# A minibinder interface on molybdenum cofactor biosynthesis protein B

Target, bacterial molybdenum cofactor biosynthesis protein B: MIKTAIVTISDKGSKGERKDETGKVLQDILEKEGYKVEYYKIIPDEINIISGELIKLCDEDKVNLIITNGGTGFSKRDVTPEATEKVIEKHVPGFGEAMRASSLSITPKAILSRGIAGIRKDSLIINLPGSPKAAAENLQAVLGAIPHGIEILLGEASECAR

Starting minibinder, 86 residues: SDEPENERLMVLYGAKFEKALAGVLNTKNLSLDQKLDAAAGWLMYFMAQDHPALARALEDGDEKRRVRRQARRFLRRFFKELAARQ

Here is the predicted structure of the unmutated complex.
């Protein structure tokens, strides 16, 4: 069973001042695809809080798939890629490339998105945009690659145990 | 002052989140100063979620800076003890 987390990065959401429509849309997509979303949190756009939560999910909670949404644009408060960069051990640039290529067919504003993907231990972390529509589109663009990516991570861990 | 109460909460949450804090300590891309900043910000945020008096105190910028300095001092000791056990 693949443990999955959704982390919404939103200053207003973390204060209860905004409903997390994006987190709900992402949860529905992932559950339809057979993932069990066991962890869900809304945290503020603070680099240290984001990095700490990612580390906890990877190292303590042993989550295999971590989907973030929000904080991927060009504003000063958009720090999710930088927080993710601090904690990953391997970059997986193909995810970002596929997501931007897919979004560019819809809007030139996709150039402004800075979401990344990377690996920490047995966890795959993928940054999605904050809007429900953009996040869903980007997730759909990479859904086909996620199962194989997780299988490789788990297979490597299993081989080390033997 | 609230310093003794904050210290008690840091001890409680340090124990509660020991594995997550060990993950911060063991992240190779971070300097010690960066580890202390990340752990302090994260720890203070989760302490405040369950303790409304602390959450209100942290709305004041001077008090937030004071609590952050306290958290960093605590975490420096905590990380030293944690590293000795590894």
């Amino acid at each position: 069973m693949i443990k999955t987390a959704i982390v919404t990065i939103s200053d207003k959401g973390s204060k209860g001042e905004r409903k997390d429509e994006t987190g709900k849309v992402l949860q529905d997509i992932l559950e339809k695809e057979g993932y069990k979303v066991e962890y869900y949190k809304i945290i503020p756009d603070e680099i240290n809080i984001i990095s700490g939560e990612l580390i906890k999910l990877c190292d303590e909670d042993k989550v295999n798939l971590i989907i973030t949404n929000g904080g991927t644009g060009f504003s000063k408060r958009d720090v999710t890629p930088e927080a993710t960069e601090k904690v990953i051990e391997k970059h997986v640039p193909g995810f970002g490339e596929a997501m931007r290529a897919s979004s560019l067919s819809i809007t030139p504003k996709a150039i402004l998105s800075r979401g990344i993907a990377g690996i920490r231990k047995d966890s795959l972390i993928i940054n999605l945009p904050g809007s429900p529509k953009a996040a869903a589109e980007n997730l759909q663009a990479v859904l086909g690659a996620i199962p194989h990516g997780i299988e490789i991570l788990l297979g490597e861990a299993s081989e080390c145990a033997r | 002052s609230d310093e003794p109460e904050n210290e008690r909460l840091m001890v409680l949450y340090g124990a509660k989140f020991e594995k997550a804090l060990a993950g911060v300590l063991n992240t190779k891309n971070l300097s010690l100063d960066q580890k202390l900043d990340a752990a302090a910000g994260w720890l203070m945020y989760f302490m405040a979620q369950d303790h409304p008096a602390l959450a209100r105190a942290l709305e004041d910028g001077d008090e937030k800076r004071r609590v952050r300095r306290q958290a960093r001092r605590f975490l420096r000791r905590f990380f030293k003890e944690l590293a000795a056990r590894q």

The site centred on a target helix carrying Asn48, Ile49, Gly52, Glu53, Ile55, Lys56 and Glu60. It also took in the stretch from Lys41 to Pro44, the stretch from Glu85 to Ile88, and Arg120. The binder met this surface with helix 1, helix 2 and the loop between them.

All structures and binding outcomes here were computed predictions, and none was measured in an assay. Each design was made from the incumbent, the best sequence up to that point, and compared with it.

## The helix faces and their connecting loop

The first design, D37H+W42D, changed binder helix 2. Asp37 had made a backbone hydrogen bond with target Asn48, and Trp42 had lain against target Ile49, Gly52 and Lys56. Owing to the pair, the predicted complex weakened, and the starting design stayed the incumbent. The variant could not be placed reliably on the target. A small, charged aspartate was probably a poor substitute for a broad ring over the flat patch at Gly52, although the two swaps were not separated.

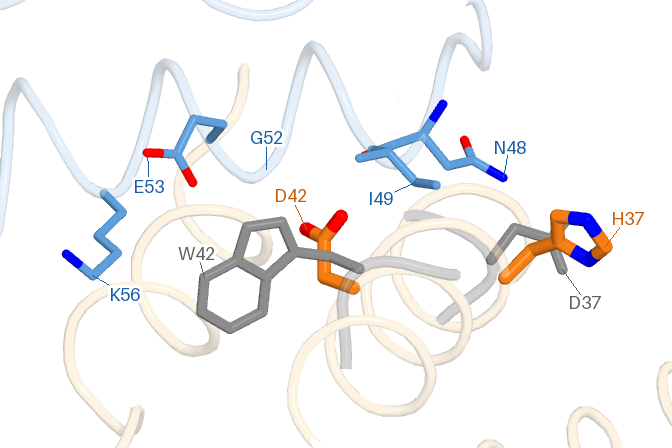
D37H+W42D laid onto the incumbent's pose, with old side chains in gray, new ones in orange, and target Asn48, Ile49, Gly52, Glu53 and Lys56 in blue. The close-ups each come from a single predicted structure, whose polar contacts are dashed; some don't hold up in repeat predictions, and the text doesn't count them.

A38Q lengthened a helix 2 alanine that had rested against target Asn48. The modelled interface after this swap was plausibly less stable, and no dependable binding geometry emerged. The space beside the target helix may have been too tight for glutamine.

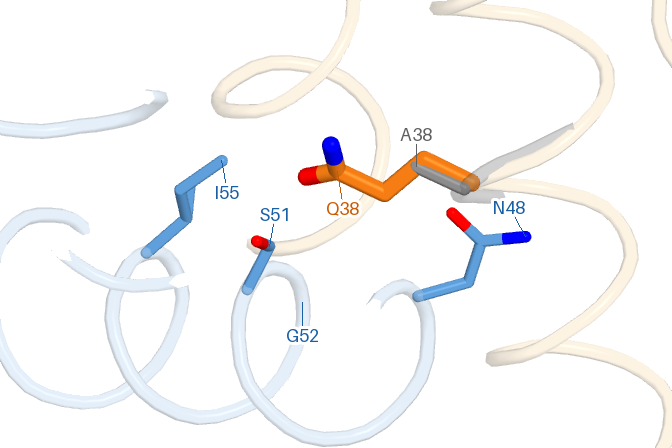
A38Q laid onto the incumbent's pose, near target Asn48, Ser51, Gly52 and Ile55.

G23Q added a side chain in helix 1, where Gly23 had formed a backbone hydrogen bond with target Arg120. With G23Q on the binder, predicted binding went down against the incumbent. The binder's placement became uncertain, perhaps because glycine had allowed a close backbone approach that glutamine obstructed.

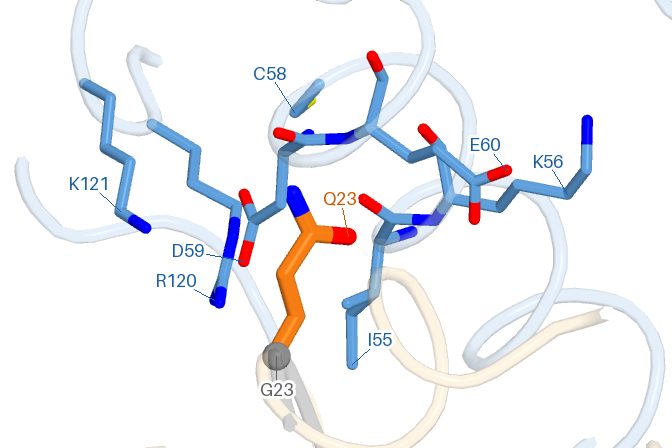
G23Q laid onto the incumbent's pose, near target Ile55, Asp59, Glu60 and Arg120.

K19R exchanged one positive residue for another in helix 1, where Lys19 had leaned on target Glu60. The predicted complex held about as well as before, and the swap was not carried forward. Arg19 also lay against Glu60, while binder Ala38 lost its packing against target Asn48. Either long, basic side chain seemed to suit this acidic neighbour.

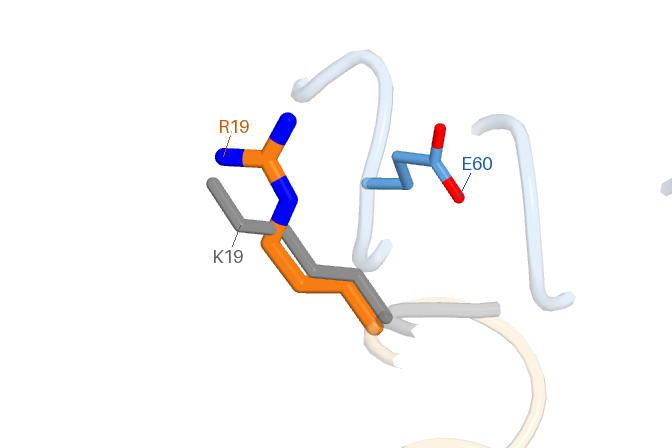
K19R beside target Glu60.

K19R+V24T repeated that swap beside Glu60 and also changed binder Val24, which had touched target Ile55. The modelled interface was plausibly less stable afterwards, and its contacts could not be assigned with confidence. Because K19R alone had been neutral, V24T was the likelier cause. Threonine has valine's shape, but it would have brought a hydroxyl group to a hydrophobic contact.

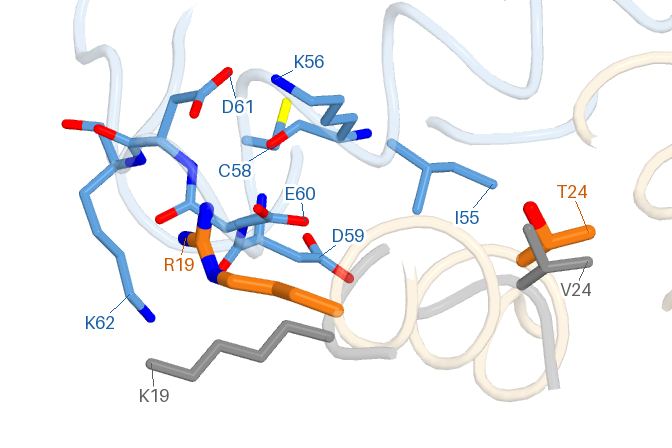
K19R+V24T laid onto the incumbent's pose, near target Ile55, Lys56, Asp59 and Glu60.

L30V shortened the loop leucine that had packed against target Lys86. Predicted binding fell relative to the incumbent, and the binder found no well-defined position. Valine kept the hydrophobic character but may have lacked the reach to meet the lysine's hydrocarbon stem.

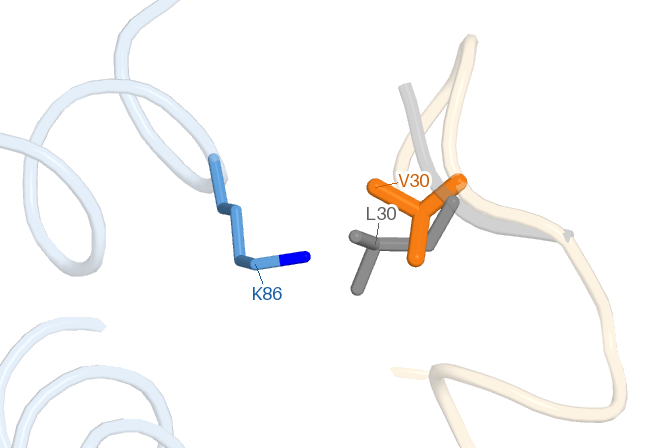
L30V laid onto the incumbent's pose, beside target Lys86.

## Helix 2 and the edges of the site

F46G removed a helix 2 ring that had only grazed target Lys41 and Glu53. Owing to this swap, the computed complex weakened, with no trustworthy pose. Such slight contacts did not readily explain the result. Glycine's flexibility may instead have loosened the helix that carried binder Trp42 and Tyr45.

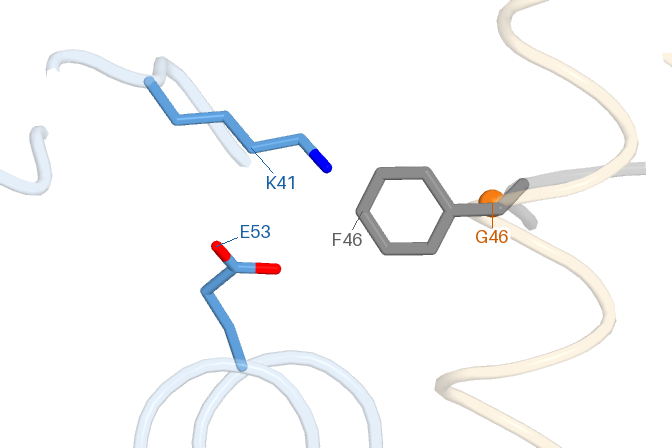
F46G near target Lys41 and Glu53.

N29K+F46E put charges in the loop and in helix 2. Binder Asn29 had hydrogen-bonded to the backbone of target Ile88, and Phe46 had brushed Lys41 and Glu53. The interface after these swaps was predicted to be far more stable, and this design became the incumbent.

Lys29 hydrogen-bonded to the backbones of target Glu85 and Ile88, formed a salt bridge with Glu85 and packed against Lys86. Glu46 formed a salt bridge with target Lys41, although it sat near the like charge of Glu53. Elsewhere, binder Trp42 gained packing against Glu53, and Ala38 eased away from target Asn48. Pairing charges at both edges of the site probably anchored the binder, but neither swap could be credited alone.

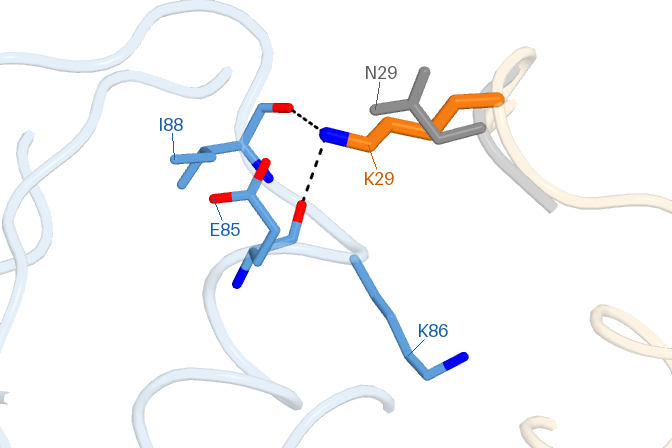
N29K with target Glu85, Lys86 and Ile88.

K29N+W42R undid the loop swap and replaced the helix 2 tryptophan. Lys29 had engaged target Glu85, Lys86 and Ile88, while Trp42 had covered Ile49, Gly52, Glu53 and Lys56 and hydrogen-bonded to Glu53. With this pair on the binder, predicted binding dropped far below the incumbent's. No reliable arrangement was found. The loss of the loop's salt bridge, of the ring's broad surface, or of both could have been responsible.

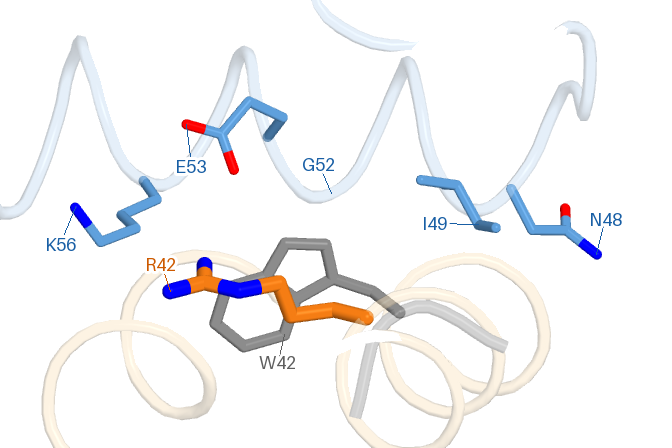
W42R near target Ile49, Gly52, Glu53 and Lys56.

A38H+Y45F altered binder Ala38, by then scarcely in contact with target Asn48, and Tyr45, which had rested on target Ile43, Pro44 and Ile49. Owing to these swaps, the modelled complex weakened greatly. His38 hydrogen-bonded to Asn48 and packed against it and Ser51, Phe45 kept the tyrosine's packing partners, and binder Trp42 lost touch with Ile49. The added contacts thus brought no net gain. The larger histidine may have displaced helix 2, or the tyrosine hydroxyl may have mattered.

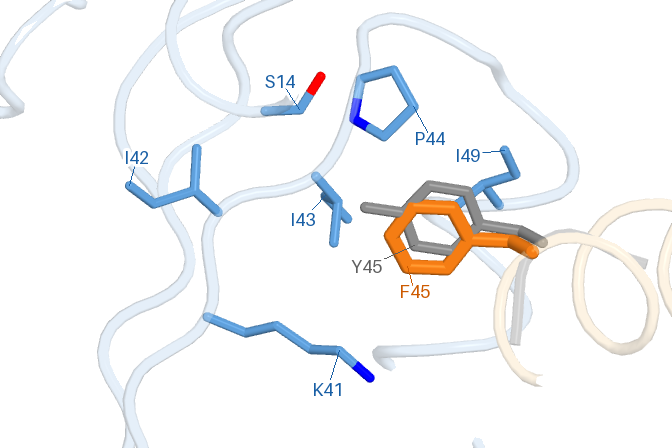
Y45F near target Ile42, Ile43, Pro44 and Ile49.

E46D shortened the binder glutamate that had paired with target Lys41 close to Glu53. The predicted interface after this swap was far less stable. Asp46 kept the salt bridge and no longer sat close to Glu53, while binder Trp42 again lost Ile49. These contacts did not clearly account for so large a drop. Aspartate favors helices less than glutamate does, and its shorter reach may also have forced the binder to shift toward Lys41.

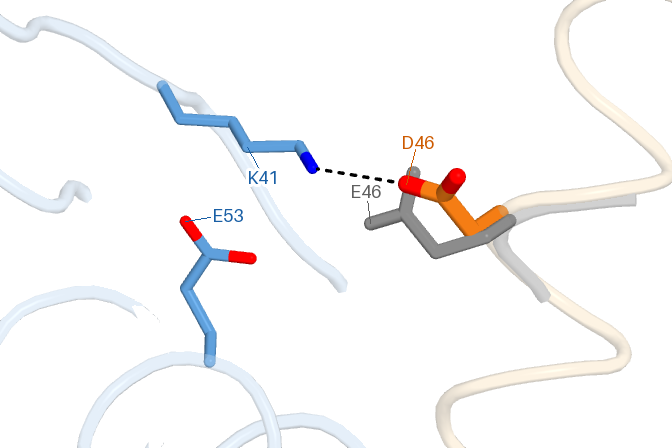
E46D with target Lys41 and Glu53.

## Packing surfaces and the supporting fold

F17L+Y45L replaced an aromatic residue on each interface helix. Phe17 had lain along target Lys56, and Tyr45 against Ile43, Pro44 and Ile49. With both leucines on the binder, computed binding was far down against the incumbent, and the docking was uncertain. Hydrophobicity alone appeared insufficient at one or both positions, where a flat ring may have fitted better than a branched chain.

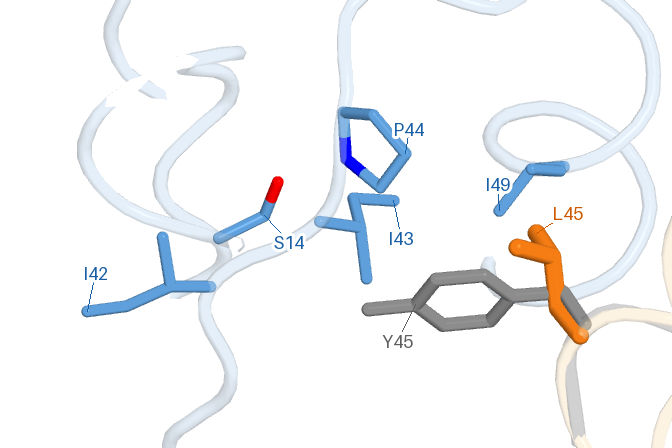
Y45L laid onto the incumbent's pose, near target Ile42, Ile43, Pro44 and Ile49.

L82R changed a leucine in binder helix 4 that had made no consistent contact with the target. Owing to this swap, the predicted complex weakened sharply and lacked a credible pose. Interface contacts offered no explanation. A charge in place of leucine might have disturbed the packing of the binder's own helices.

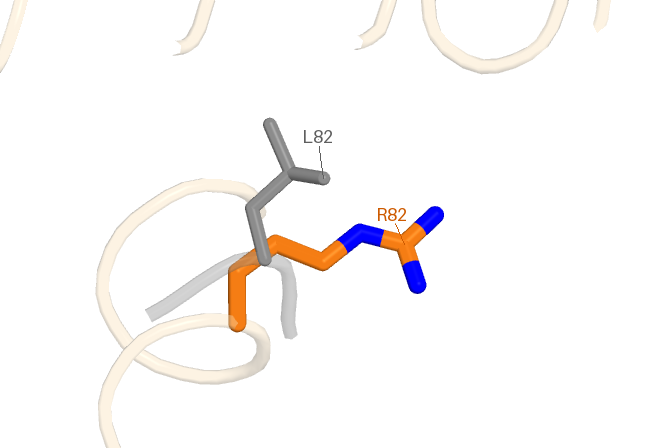
L82R on the binder, with no target residue close enough to be drawn.

K29N+W42Y combined the return to asparagine with a smaller aromatic ring. Binder Lys29 had held target Glu85, Lys86 and Ile88, and Trp42 had spanned the target helix from Ile49 to Lys56. The modelled interface after the pair was far less stable, and its geometry was unresolved. The loop and helix 2 may each have lost some grip, but this design could not apportion the effect.

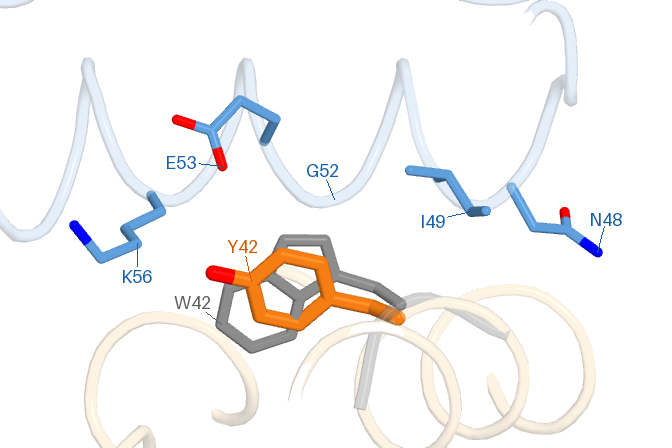
W42Y near target Asn48, Ile49, Gly52, Glu53 and Lys56.

L30Q put a polar amide where the loop leucine had touched target Lys86. With L30Q on the binder, expected binding fell far below the incumbent's, and no placement was convincing. Taken with L30V, this suggested that the position needed both leucine's length and its nonpolar tip.

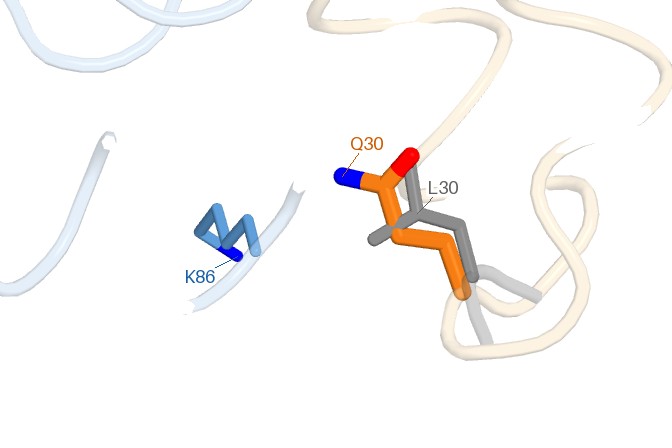
L30Q laid onto the incumbent's pose, beside target Lys86.

W42Y was then made alone, with Lys29 retained. Trp42 had packed against target Ile49, Gly52, Glu53 and Lys56, with a hydrogen bond to Glu53. Owing to this single swap, the computed complex weakened greatly. Tyr42 kept only the contact with Gly52, so the larger indole and its hydrogen bond probably mattered beyond simple aromatic character. This design still had a defined pose, unlike K29N+W42Y, which hinted that Lys29 helped to position the binder.

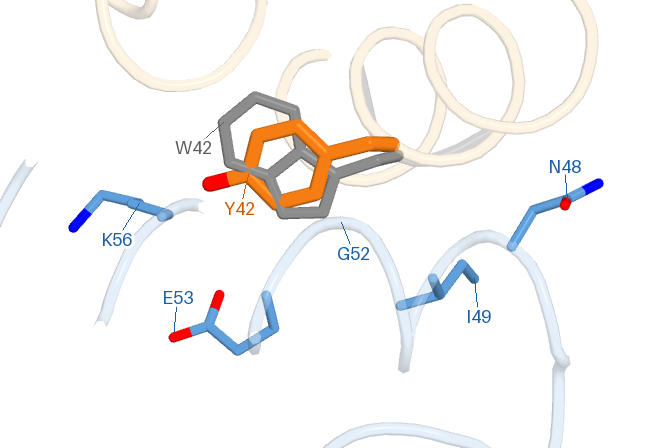
W42Y with target Ile49, Gly52, Glu53 and Lys56.

## The surface around target Lys56 and Glu60

F17H placed a polar ring in helix 1, where Phe17 had rested on target Lys56. The modelled interface after this swap was plausibly more stable, and the design became the incumbent. His17 kept the Lys56 contact, packed against target Glu60 and hydrogen-bonded to it. Histidine likely suited this charged surface by combining a flat face with a hydrogen bond donor.

Meanwhile, binder Asp37 lost its backbone hydrogen bond with target Asn48, and Trp42 lost its contact with Ile49. The same Ile49 loss was therefore unlikely to be the whole explanation for A38H+Y45F or E46D.

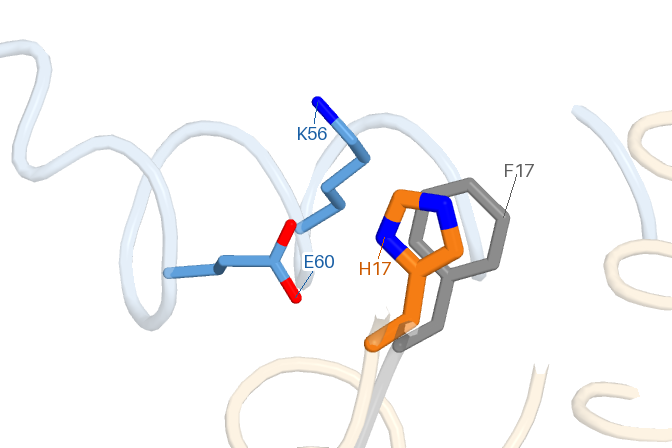
F17H with target Lys56 and Glu60.

A20N+W42L changed both interface helices. Binder Ala20 had nestled against target Lys56 and Glu60, with a backbone hydrogen bond to the latter. Trp42 had covered Gly52, Glu53 and Lys56 and hydrogen-bonded to Glu53. With this pair on the binder, predicted binding was far down against the incumbent, and no dependable pose remained. Asparagine may have crowded a close approach, and leucine could not have supplied the indole's hydrogen bond, but their separate effects were unknown.

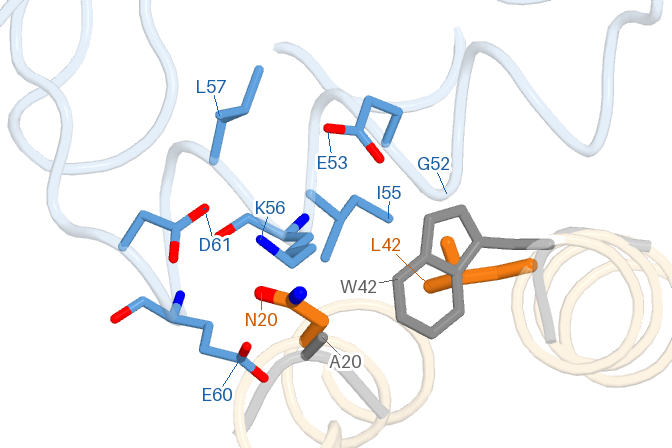
A20N+W42L laid onto the incumbent's pose, near target Gly52, Glu53, Lys56 and Glu60.

## The assembled interface

The best design overall carried F17H+N29K+F46E: SDEPENERLMVLYGAKHEKALAGVLNTKKLSLDQKLDAAAGWLMYEMAQDHPALARALEDGDEKRRVRRQARRFLRRFFKELAARQ

It was predicted to bind far better than the starting design, and its interface was modelled with confidence.

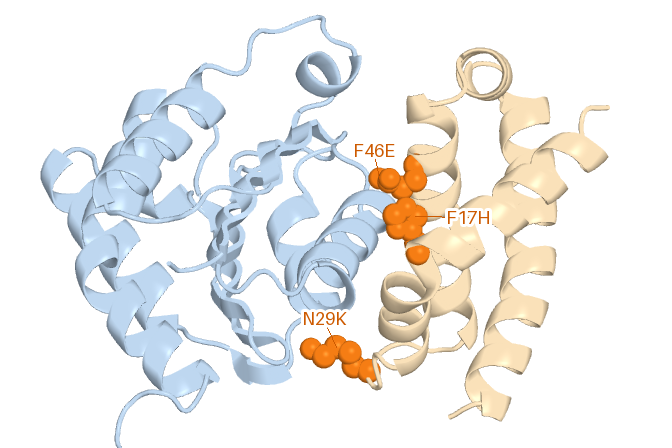
The whole final complex, with the target in pale blue, the binder in pale orange, and the side chains changed by F17H+N29K+F46E as orange spheres.

## What the site asked of a binder

The predictions favored an aromatic centre on binder helix 2. Trp42 covered target Gly52, Glu53 and Lys56, while Tyr45 lay on Ile43, Pro44 and Ile49 and hydrogen-bonded to the backbone of Ile42. At the edges they favored complementary charges, introduced together: binder Lys29 facing target Glu85, and binder Glu46 facing target Lys41.

Along helix 1 and the loop, the preferred design had a hydrogen-bonding ring, His17, beside target Glu60, and nonpolar Val24 and Leu30 against target Ile55 and Lys86, respectively. Binder position 19 accepted lysine or arginine. Small residues were favored at binder positions 23 and 38, and possibly at 20.

The predictions disfavored adding bulk at those close approaches, replacing Trp42 even with tyrosine, shortening Leu30 or making it polar, and putting glycine or aspartate at position 46. They also disfavored arginine in place of binder Leu82, even though that residue lay outside the interface.